The target is the protein component of ribonuclease P from Marinobacter nauticus, part of the enzyme that trims precursor transfer RNAs.

Target sequence: MKALTFPKSHRLLKPSDYSRVFNDVTLKVPHRNFLILASANSLGHARVGLIFSKKNLRLAVQRNRIKRQVRETFRLQPDLPGLDIIVLGRQGLDRLDNDTVRSSLNDLWHRVKKKYRQSTPDQSVGNPRGTE

The binder is a nanobody, with this starting sequence: QVQLVESGGGLVQAGGSLRLSCAASGSIFLILEMGWYRQAPGKQRELVAAINAFGGTEYGDFVKGRFTISRGNAKNTVYLQMNSLSVEDTAVYYCAAKYLDRNDRINTYWGQGTQVTVSS

The predicted pose of the binder on its target:
């Protein structure tokens, strides 16, 4: 696998980055321990930001553990569409082991791609040609 | 079961100041954004100011630095400091909260509105 980096250009860093998503959510992916909110961007690549409250992830080591898993799984997704994506943590997330977190996040990334294709009938957006 | 409690409106002389407040309460999972909109008679409702959960702010073009939205120390409370008011600022000012419900839907709840009247 070519080095799939995680540069600052692929992160939501500023409060205004999050505001743009909140004001124009076009895609949602629910999960027991996560929620994905996303909005289309014009950058030609995905960006990701994280929201973890102390209610759901009290310890900093837990927040850092989950952040790492989100970032690692995200950077391995070369086909994510041009979306600004917010990953919200939910109740119970701190009790999941790393394998479960990773598999849940990989499922979430798959579902983001699928839902994006369904909401954008033009099949030229970032997906390989094939049957739907 | 969301409630917005607005205060701070009223009559003020041109050039004067008012401070509006809005507190959200009830069964709220996560407030994404709170803000103020206004509507003058015969005009469309327009954004005055909004602040999101991360402190990002947005202002209507007519504000031109005269108003400042801020987050209060109390949970889910925002303030709108309105300075250098003119007759053109006369309107009903509505607090609005954009929030995430239990079904992961994004909803907007509107306050009852508070009258701001600027006399010359």
């Amino acid at each position: 696998m070519k080095a799939l980096t995680f540069p600052k250009s692929h992160r939501l860093l500023k409060p205004s980055d999050y505001s743009r998503v909140f004001n124009d959510v076009t895609l949602k992916v629910p999960h027991r321990n996560f929620l994905i909110l996303a909005s289309a961007n014009s950058l030609g690549h995905a960006r990701v930001g994280l929201i973890f409250s102390k209610k759901n992830l009290r310890l900093a080591v837990q927040r850092n553990r989950i952040k790492r898993q989100v970032r690692e799984t995200f950077r391995l997704q070369p086909d994510l569409p041009g979306l600004d994506i917010i990953v919200l943590g939910r109740q119970g997330l701190d009790r999941l082991d790393n394998d479960t977190v990773r598999s849940s996040l990989n499922d979430l990334w798959h579902r983001v791609k699928k839902k994006y294709r369904q909401s954008t009938p033009d099949q030229s957006v970032g997906n390989p040609r094939g049957t739907e | 079961q969301v409630q917005l409690v607005e205060s701070g409106g009223g009559l003020v002389q041109a050039g004067g100041s008012l401070r509006l407040s809005c507190a959200a309460s009830g069964s709220i999972f996560l407030i994404l954004e709170m803000g103020w909109y206004r509507q003058a008679p015969g005009k469309q409702r327009e954004l005055v100011a909004a602040i999101n959960a991360f402190g990002g702010t947005e202002y209507g073009d007519f504000v031109k630095g005269r108003f400042t939205i801020s987050r209060g120390n109390a949970k889910n409370t925002v303030y709108l400091q309105m300075n250098s008011l003119s007759v053109e600022d006369t309107a009903v000012y509505y607090c609005a909260a954009k929030y995430l419900d239990r079904n992961d839907r994004i909803n907007t709840y509107w306050g009852q509105g508070t009258q701001v009247t600027v006399s010359s």

The target site includes a helical stretch bearing Pro15, Tyr18, Ser19 and Phe22, strands bearing Lys28, Leu35 and Ile51, and loops bearing Ser53, Lys55, Asn56 and Arg90. Numbering is sequential along each chain, with no antibody scheme. All structures and outcomes here are computed rather than measured, each effect reflecting how a predicted interface is rated.

Every candidate makes substitutions in the nanobody's binding loops (CDR1, CDR2 and CDR3) and is compared with the parent, the best design so far.

What happens on changing lysine 98 to histidine and leucine 100 to tryptophan in CDR3? The starting design has no reliably predicted pose, so its contacts are unknown.

Result: Computed binding goes down. The pose stays uncertain, leaving no contacts to explain why.

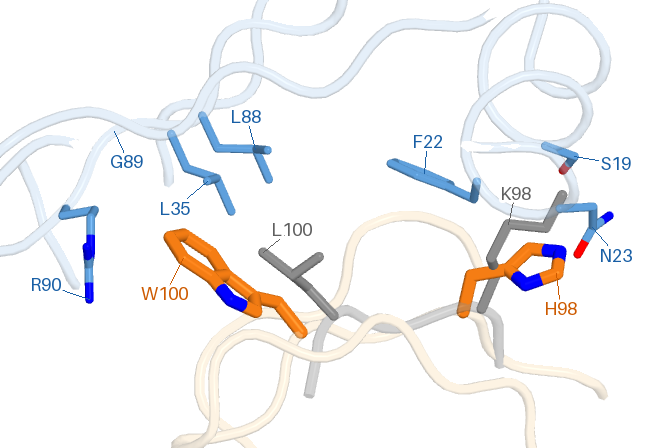
Lysine 98 to histidine and leucine 100 to tryptophan near target Phe22 and Leu35, with the parent overlaid on the new pose, old side chains gray, new ones orange and target residues blue. In every panel, a dashed line is a polar contact in that particular model; the description keeps to bonds found in a majority of the models.

What about phenylalanine 54 to tyrosine and glycine 56 to isoleucine, in CDR2 of the same parent?

Result: The calculation disfavors the pair, again without a dependable pose to interpret.

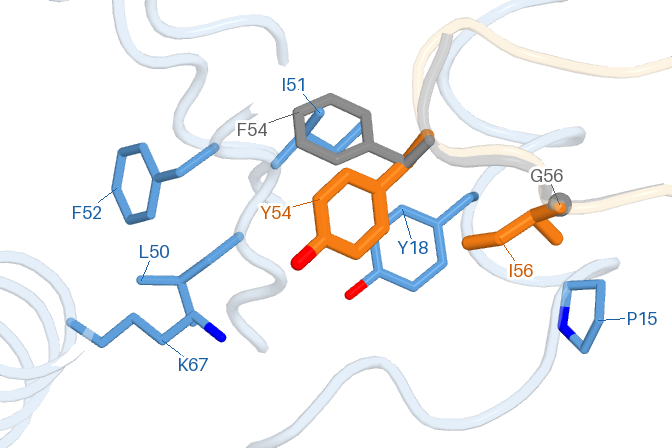
Phenylalanine 54 to tyrosine and glycine 56 to isoleucine near target Pro15, Tyr18 and Ile51, parent overlaid.

How does the design respond to leucine 30 to glutamate in CDR1 and asparagine 52 to isoleucine in CDR2?

Result: Computed binding goes up, and this candidate becomes the parent. A defined pose emerges, with binder Glu30 hydrogen-bonding to target Ser53 and Asn56, and binder Ile52 resting against target Pro15 and Tyr18. Matching polar groups to the loop and hydrocarbon to the helix's rings may both help.

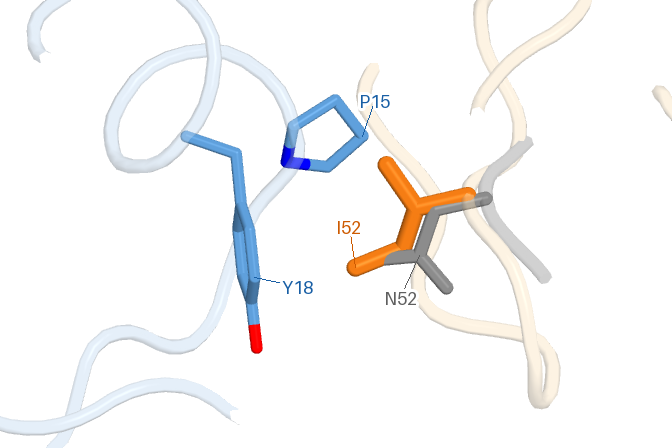
Asparagine 52 to isoleucine near target Pro15 and Tyr18, parent overlaid.

What follows from alanine 53 to valine in CDR2 and isoleucine 106 to leucine in CDR3? The alanine grazes target Ile51, while the isoleucine lies against target Phe22 and Leu37.

Result: This candidate is disfavored by the calculation. Valine meets target Ile51 and Ser53, but leucine retains only target Phe22, suggesting that branching matters even at equal size.

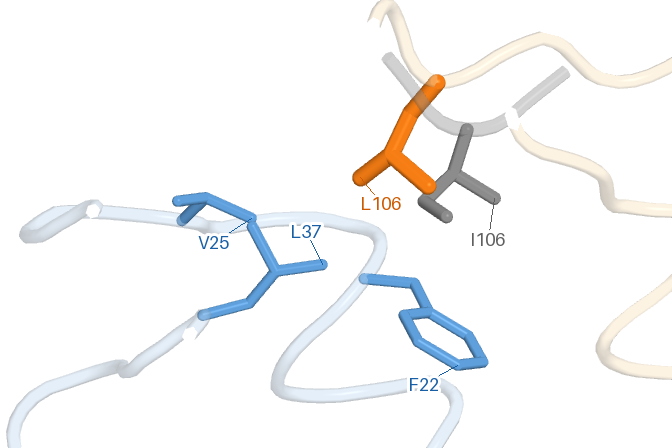
Isoleucine 106 to leucine near target Phe22, Val25 and Leu37.

What is the effect of glutamate 30 to asparagine with glycine 56 to leucine? The glutamate hydrogen-bonds to target Ser53 and Asn56, and the glycine just reaches target Pro15.

Result: Computed binding is about level, and the parent stays. Asparagine finds no lasting partner and binder Ile28 loses its backbone bond to target Lys55, while leucine covers target Pro15 and Tyr18. The losses and gain may cancel.

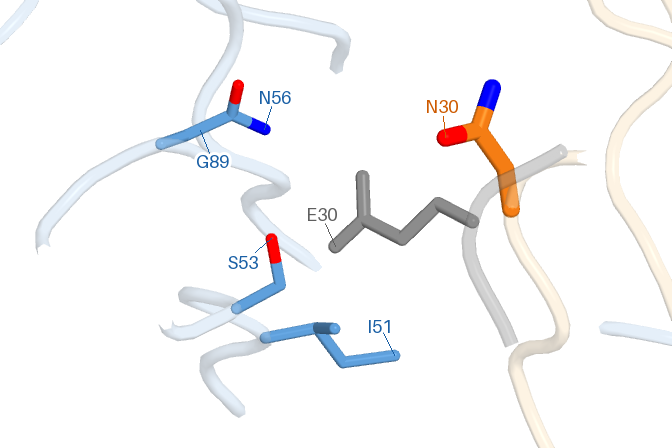
Glutamate 30 to asparagine near target Ser53 and Asn56.

How do phenylalanine 54 to leucine and aspartate 104 to tyrosine fare? The phenylalanine contacts target Ile51, Phe52 and Arg63. The aspartate, in CDR3, touches target Leu35, forms a salt bridge with target Arg90 and bonds through its backbone to target Lys28.

Result: Computed binding goes down sharply. The nanobody can no longer be placed with confidence, so the cause is unclear.

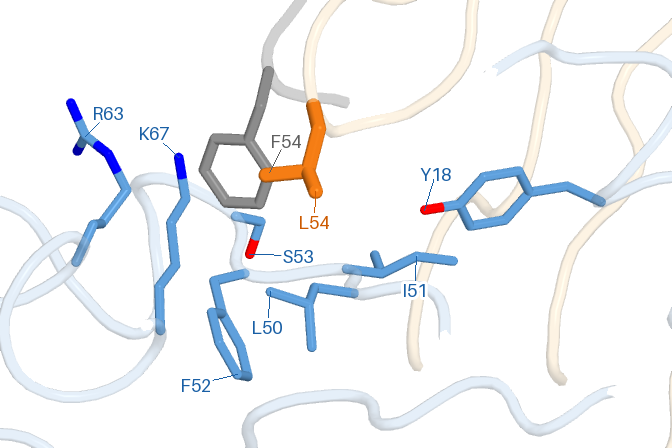
Phenylalanine 54 to leucine near target Ile51, Phe52 and Arg63.

What about phenylalanine 54 to asparagine, together with glutamate 58 to arginine in CDR2? The ring has the contacts just described, and the glutamate lies along target Lys14, Pro15 and Ser16, hydrogen-bonding to the last.

Result: The calculation strongly favors this pair, which is carried forward. Asparagine hydrogen-bonds to target Tyr18, and arginine to target Ser19 while touching Pro15 and Ser16. Binder Ile52 gains target Phe22, and binder Ala53 settles against target Ile51. The backbone bond to target Lys55 passes from binder Ile28 to Phe29, and binder Glu30 leaves target Ser53. These shifts suggest that CDR2 seats better, though neither substitution is tested alone.

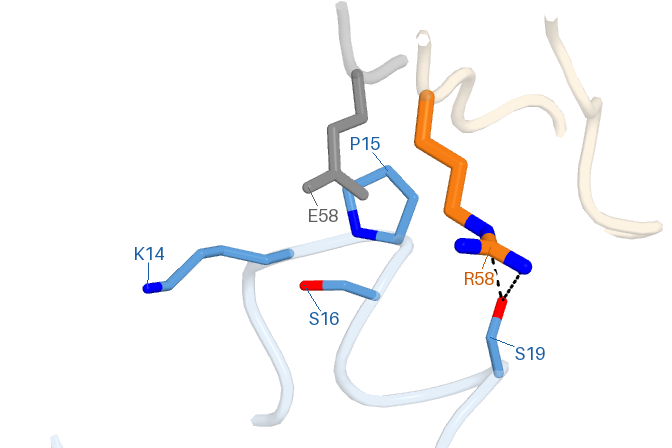
Glutamate 58 to arginine near target Pro15, Ser16 and Ser19.

What comes of glutamate 30 to aspartate and isoleucine 52 to tryptophan? The glutamate pairs with the charge of target Lys55, bonds to target Asn56 and touches target Leu88. The isoleucine sits against target Pro15, Tyr18 and Phe22.

Result: Computed binding goes far down, and the pose becomes uncertain. Tryptophan may be too bulky, or aspartate too short.

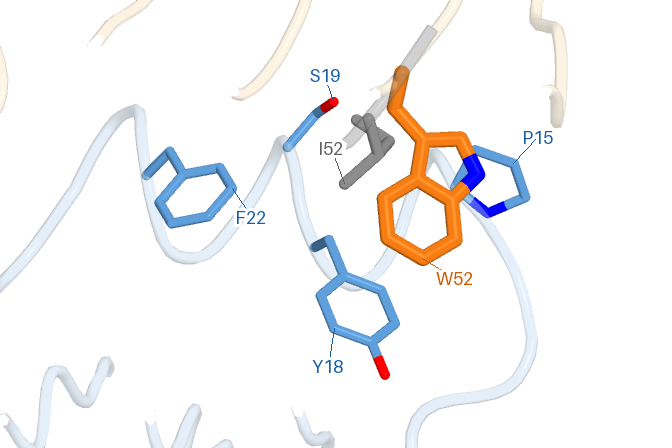
Isoleucine 52 to tryptophan near target Pro15, Tyr18 and Phe22.

What happens with phenylalanine 29 to serine in CDR1, glycine 56 to leucine and arginine 58 to asparagine? The phenylalanine's backbone bonds to target Lys55, the glycine skims target Pro15, and the arginine spans target Pro15, Ser16 and Ser19.

Result: Computed binding goes up, making this the parent. Serine keeps the backbone bond, leucine covers target Pro15 and Tyr18, and asparagine touches only target Pro15. Binder Glu30 regains target Ser53, and binder Asn54 adds a hydrogen bond to the backbone of target Leu50. The added packing and bonds plausibly outweigh the lost arginine contacts.

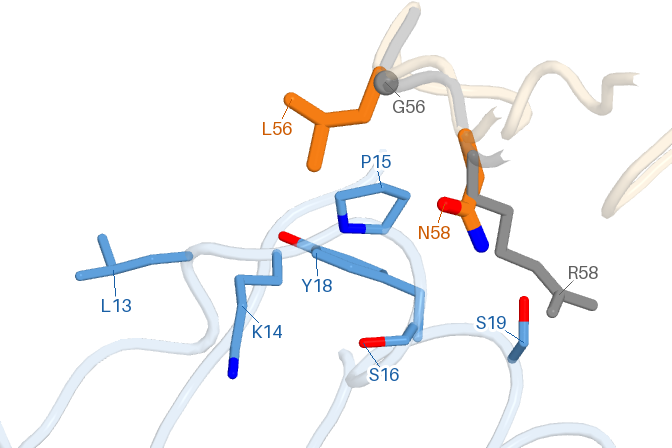
Arginine 58 to asparagine and glycine 56 to leucine near target Pro15, Tyr18 and Ser19.

How does the design take glutamate 30 to methionine, asparagine 54 to proline and lysine 98 to valine? On the target, the glutamate engages Ser53, Lys55 and Asn56, the asparagine meets Tyr18, Leu50 and Ile51, and the lysine lies on Phe22 and bonds to Asn23.

Result: The calculation heavily disfavors it. Methionine touches target Leu88, while proline and valine make no consistent contact. These nonpolar side chains cannot replace the hydrogen bonds, a likely reason for the drop.

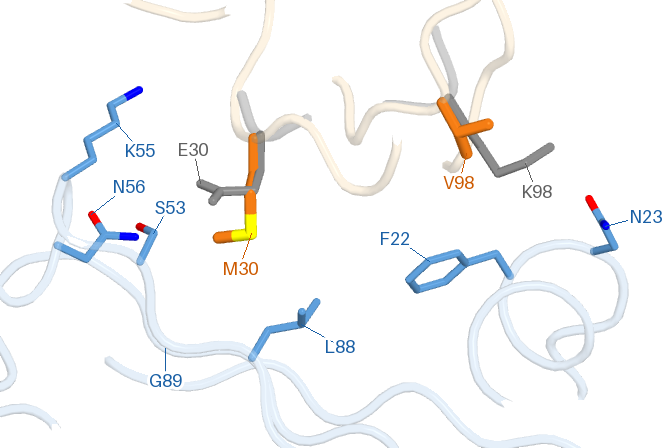
Glutamate 30 to methionine and lysine 98 to valine near target Phe22, Asn23, Lys55 and Leu88.

What about threonine 57 to histidine in CDR2, leucine 100 to alanine and aspartate 104 to glutamate? The threonine brushes target Pro15, the leucine rests on target Leu35, and the aspartate engages target Lys28, Leu35 and Arg90.

Result: Computed binding goes down. Histidine remains peripheral, and alanine scarcely reaches target Leu35. Glutamate keeps the salt bridge and adds target Pro30, but loses the backbone bond to target Lys28. Thinner packing may contribute, as may binder Glu30 losing its bonds to target Ser53 and Lys55.

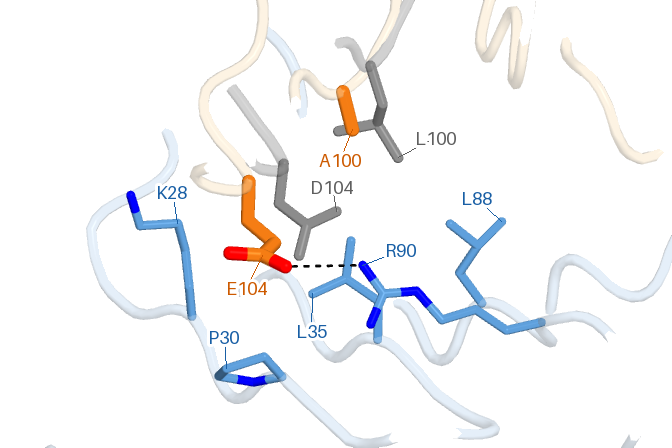
Aspartate 104 to glutamate and leucine 100 to alanine near target Lys28, Leu35 and Arg90.

What do glutamate 33 to phenylalanine in CDR1 and isoleucine 106 to tryptophan do? Both old residues contact target Phe22, and the glutamate also hydrogen-bonds to target Ser19.

Result: Computed binding goes down steeply. Phenylalanine touches the same residues without the bond, and tryptophan spreads over target Phe22, Val25 and Leu37. Despite new contacts elsewhere, binder Glu30 loses its polar links to the target loop, so the larger rings may shift the nanobody.

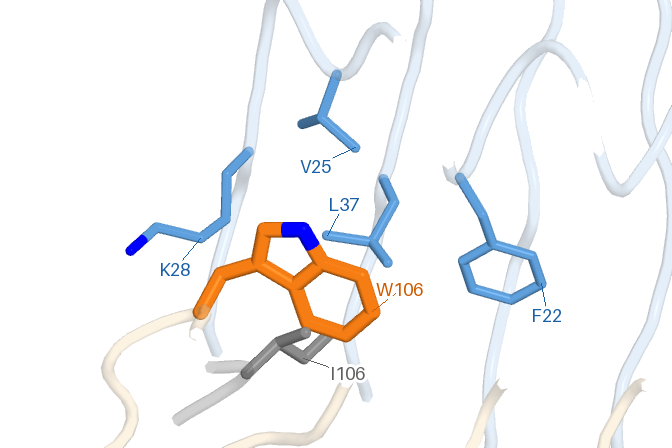
Isoleucine 106 to tryptophan near target Phe22, Val25 and Leu37, parent overlaid.

How do glutamate 30 to arginine and lysine 98 to arginine compare with the parent? The glutamate holds target Ser53, Lys55 and Asn56, and the lysine holds target Phe22 and Asn23.

Result: The pair is disfavored by the calculation. Binder Arg98 preserves the lysine's contacts, but binder Arg30 has no stable partner, and binder Ser29, Ala53 and Asn54 each lose contact points. A positive charge beside target Lys55 is a plausible cause.

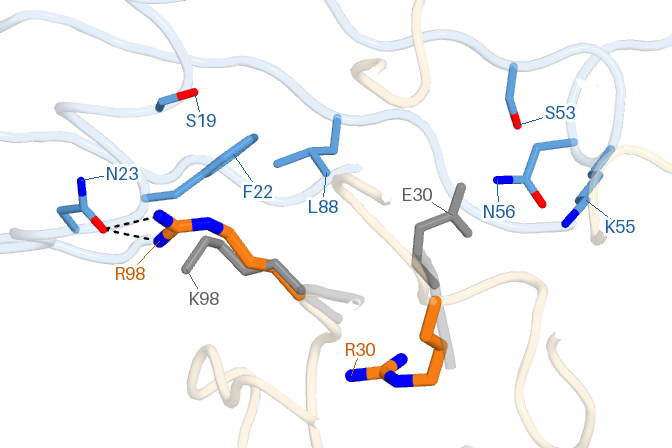
Lysine 98 to arginine and glutamate 30 to arginine near target Phe22, Asn23 and Lys55.

What follows from leucine 32 to phenylalanine in CDR1 and alanine 53 to valine? The old residues lie against target Phe22 and Ile51, respectively.

Result: Computed binding goes down by a wide margin. Phenylalanine still meets target Phe22, but valine contacts target Ser53 instead of Ile51, and binder Glu33 loses target Ser19 and Phe22. The extra bulk may displace neighbors.

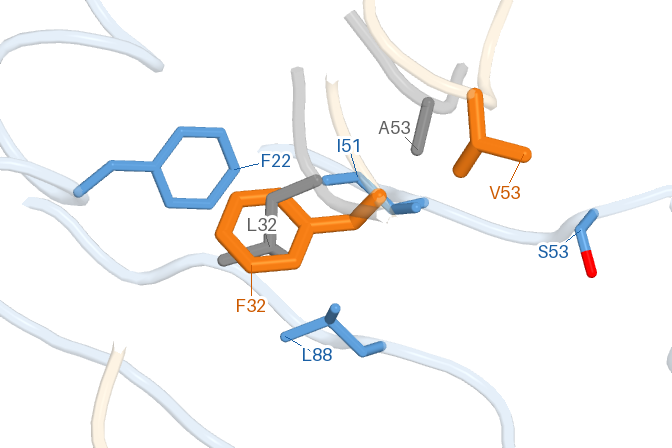
Leucine 32 to phenylalanine and alanine 53 to valine near target Phe22, Ile51 and Ser53.

What happens with serine 29 to tyrosine, glutamate 30 to histidine and aspartate 104 to tyrosine? The serine's backbone bonds to target Lys55, and the acids' contacts include salt bridges to target Lys55 and Arg90, respectively.

Result: Computed binding is essentially unchanged, so the parent is kept. Both salt bridges go, but histidine bonds to target Ser53, both tyrosines bond to target Arg90, and the backbone bonds survive. Binder Tyr104 also lies against target Pro30, Leu35 and Arg90. Hydrogen bonds and packing apparently can stand in for charge pairing.

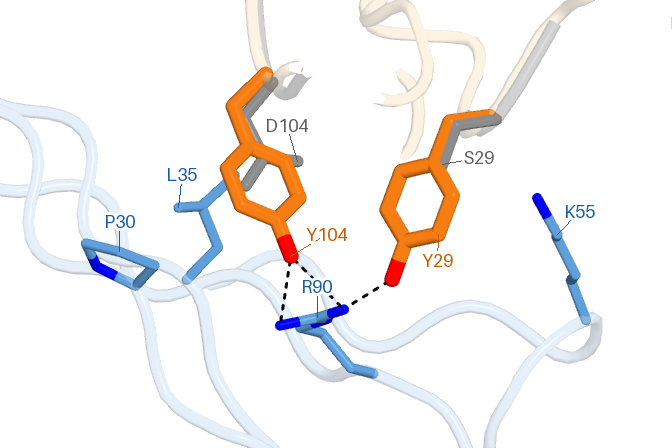
Aspartate 104 to tyrosine and serine 29 to tyrosine near target Pro30, Leu35, Lys55 and Arg90.

What about leucine 32 to phenylalanine with asparagine 54 to serine? The leucine touches target Phe22, and the asparagine bonds to target Tyr18 and the backbone of target Leu50.

Result: The calculation strongly disfavors this candidate and yields no trustworthy pose. Serine may be too short to bridge those partners, though the phenylalanine also featured in an earlier large drop.

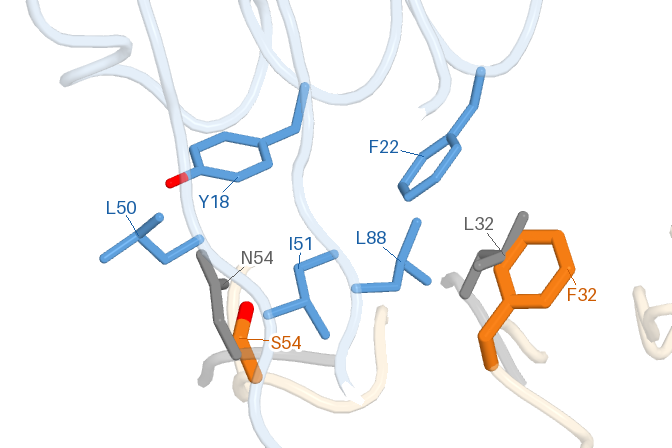
Asparagine 54 to serine and leucine 32 to phenylalanine near target Tyr18, Phe22 and Leu50.

The best design overall is the ninth candidate, with computed binding far above the start. It carries forward Ser29, Glu30, Ile52, Asn54, Leu56 and Asn58.

Final sequence: QVQLVESGGGLVQAGGSLRLSCAASGSISEILEMGWYRQAPGKQRELVAAIIANGLTNYGDFVKGRFTISRGNAKNTVYLQMNSLSVEDTAVYYCAAKYLDRNDRINTYWGQGTQVTVSS

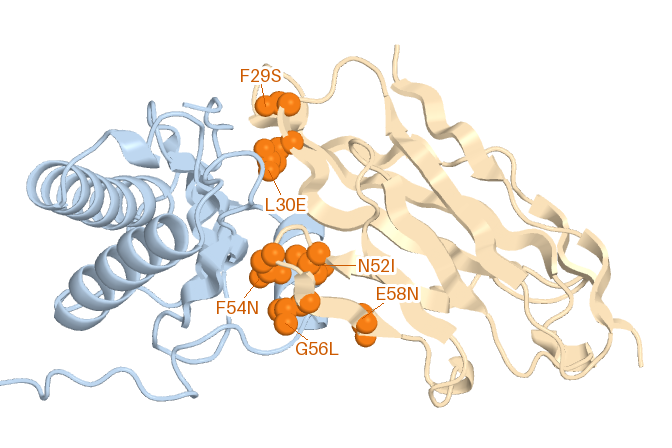
The whole final complex, with the target pale blue, the binder pale orange and side chains that differ from the start as orange spheres.

Because substitutions always come in groups, what this target wants at each position is an inference. The predictions favor medium-sized hydrophobic side chains on the target helix: binder Ile52 and Leu56 against target Pro15 and Tyr18, and binder Leu32 and Ile106 against target Phe22. They also favor a small binder Ala53 beside target Ile51, and binder Leu100 against target Leu35.

Around that packing, they favor polar groups with suitable reach. Binder Asn54 bridges target Tyr18 and the Leu50 backbone, while binder Glu33 and Lys98 bond to target Ser19 and Asn23, respectively. Binder Glu30 suits the target's Lys55 loop and binder Asp104 suits target Arg90, although a combination of other hydrogen-bonding residues does about as well. Binder positions 29 and 104 also contribute through their backbones. The predictions disfavor combinations that put large aromatic rings at binder positions 32, 33, 52 or 106, enlarge position 53, place arginine at 30, or strip the polar groups from 30, 54 and 98.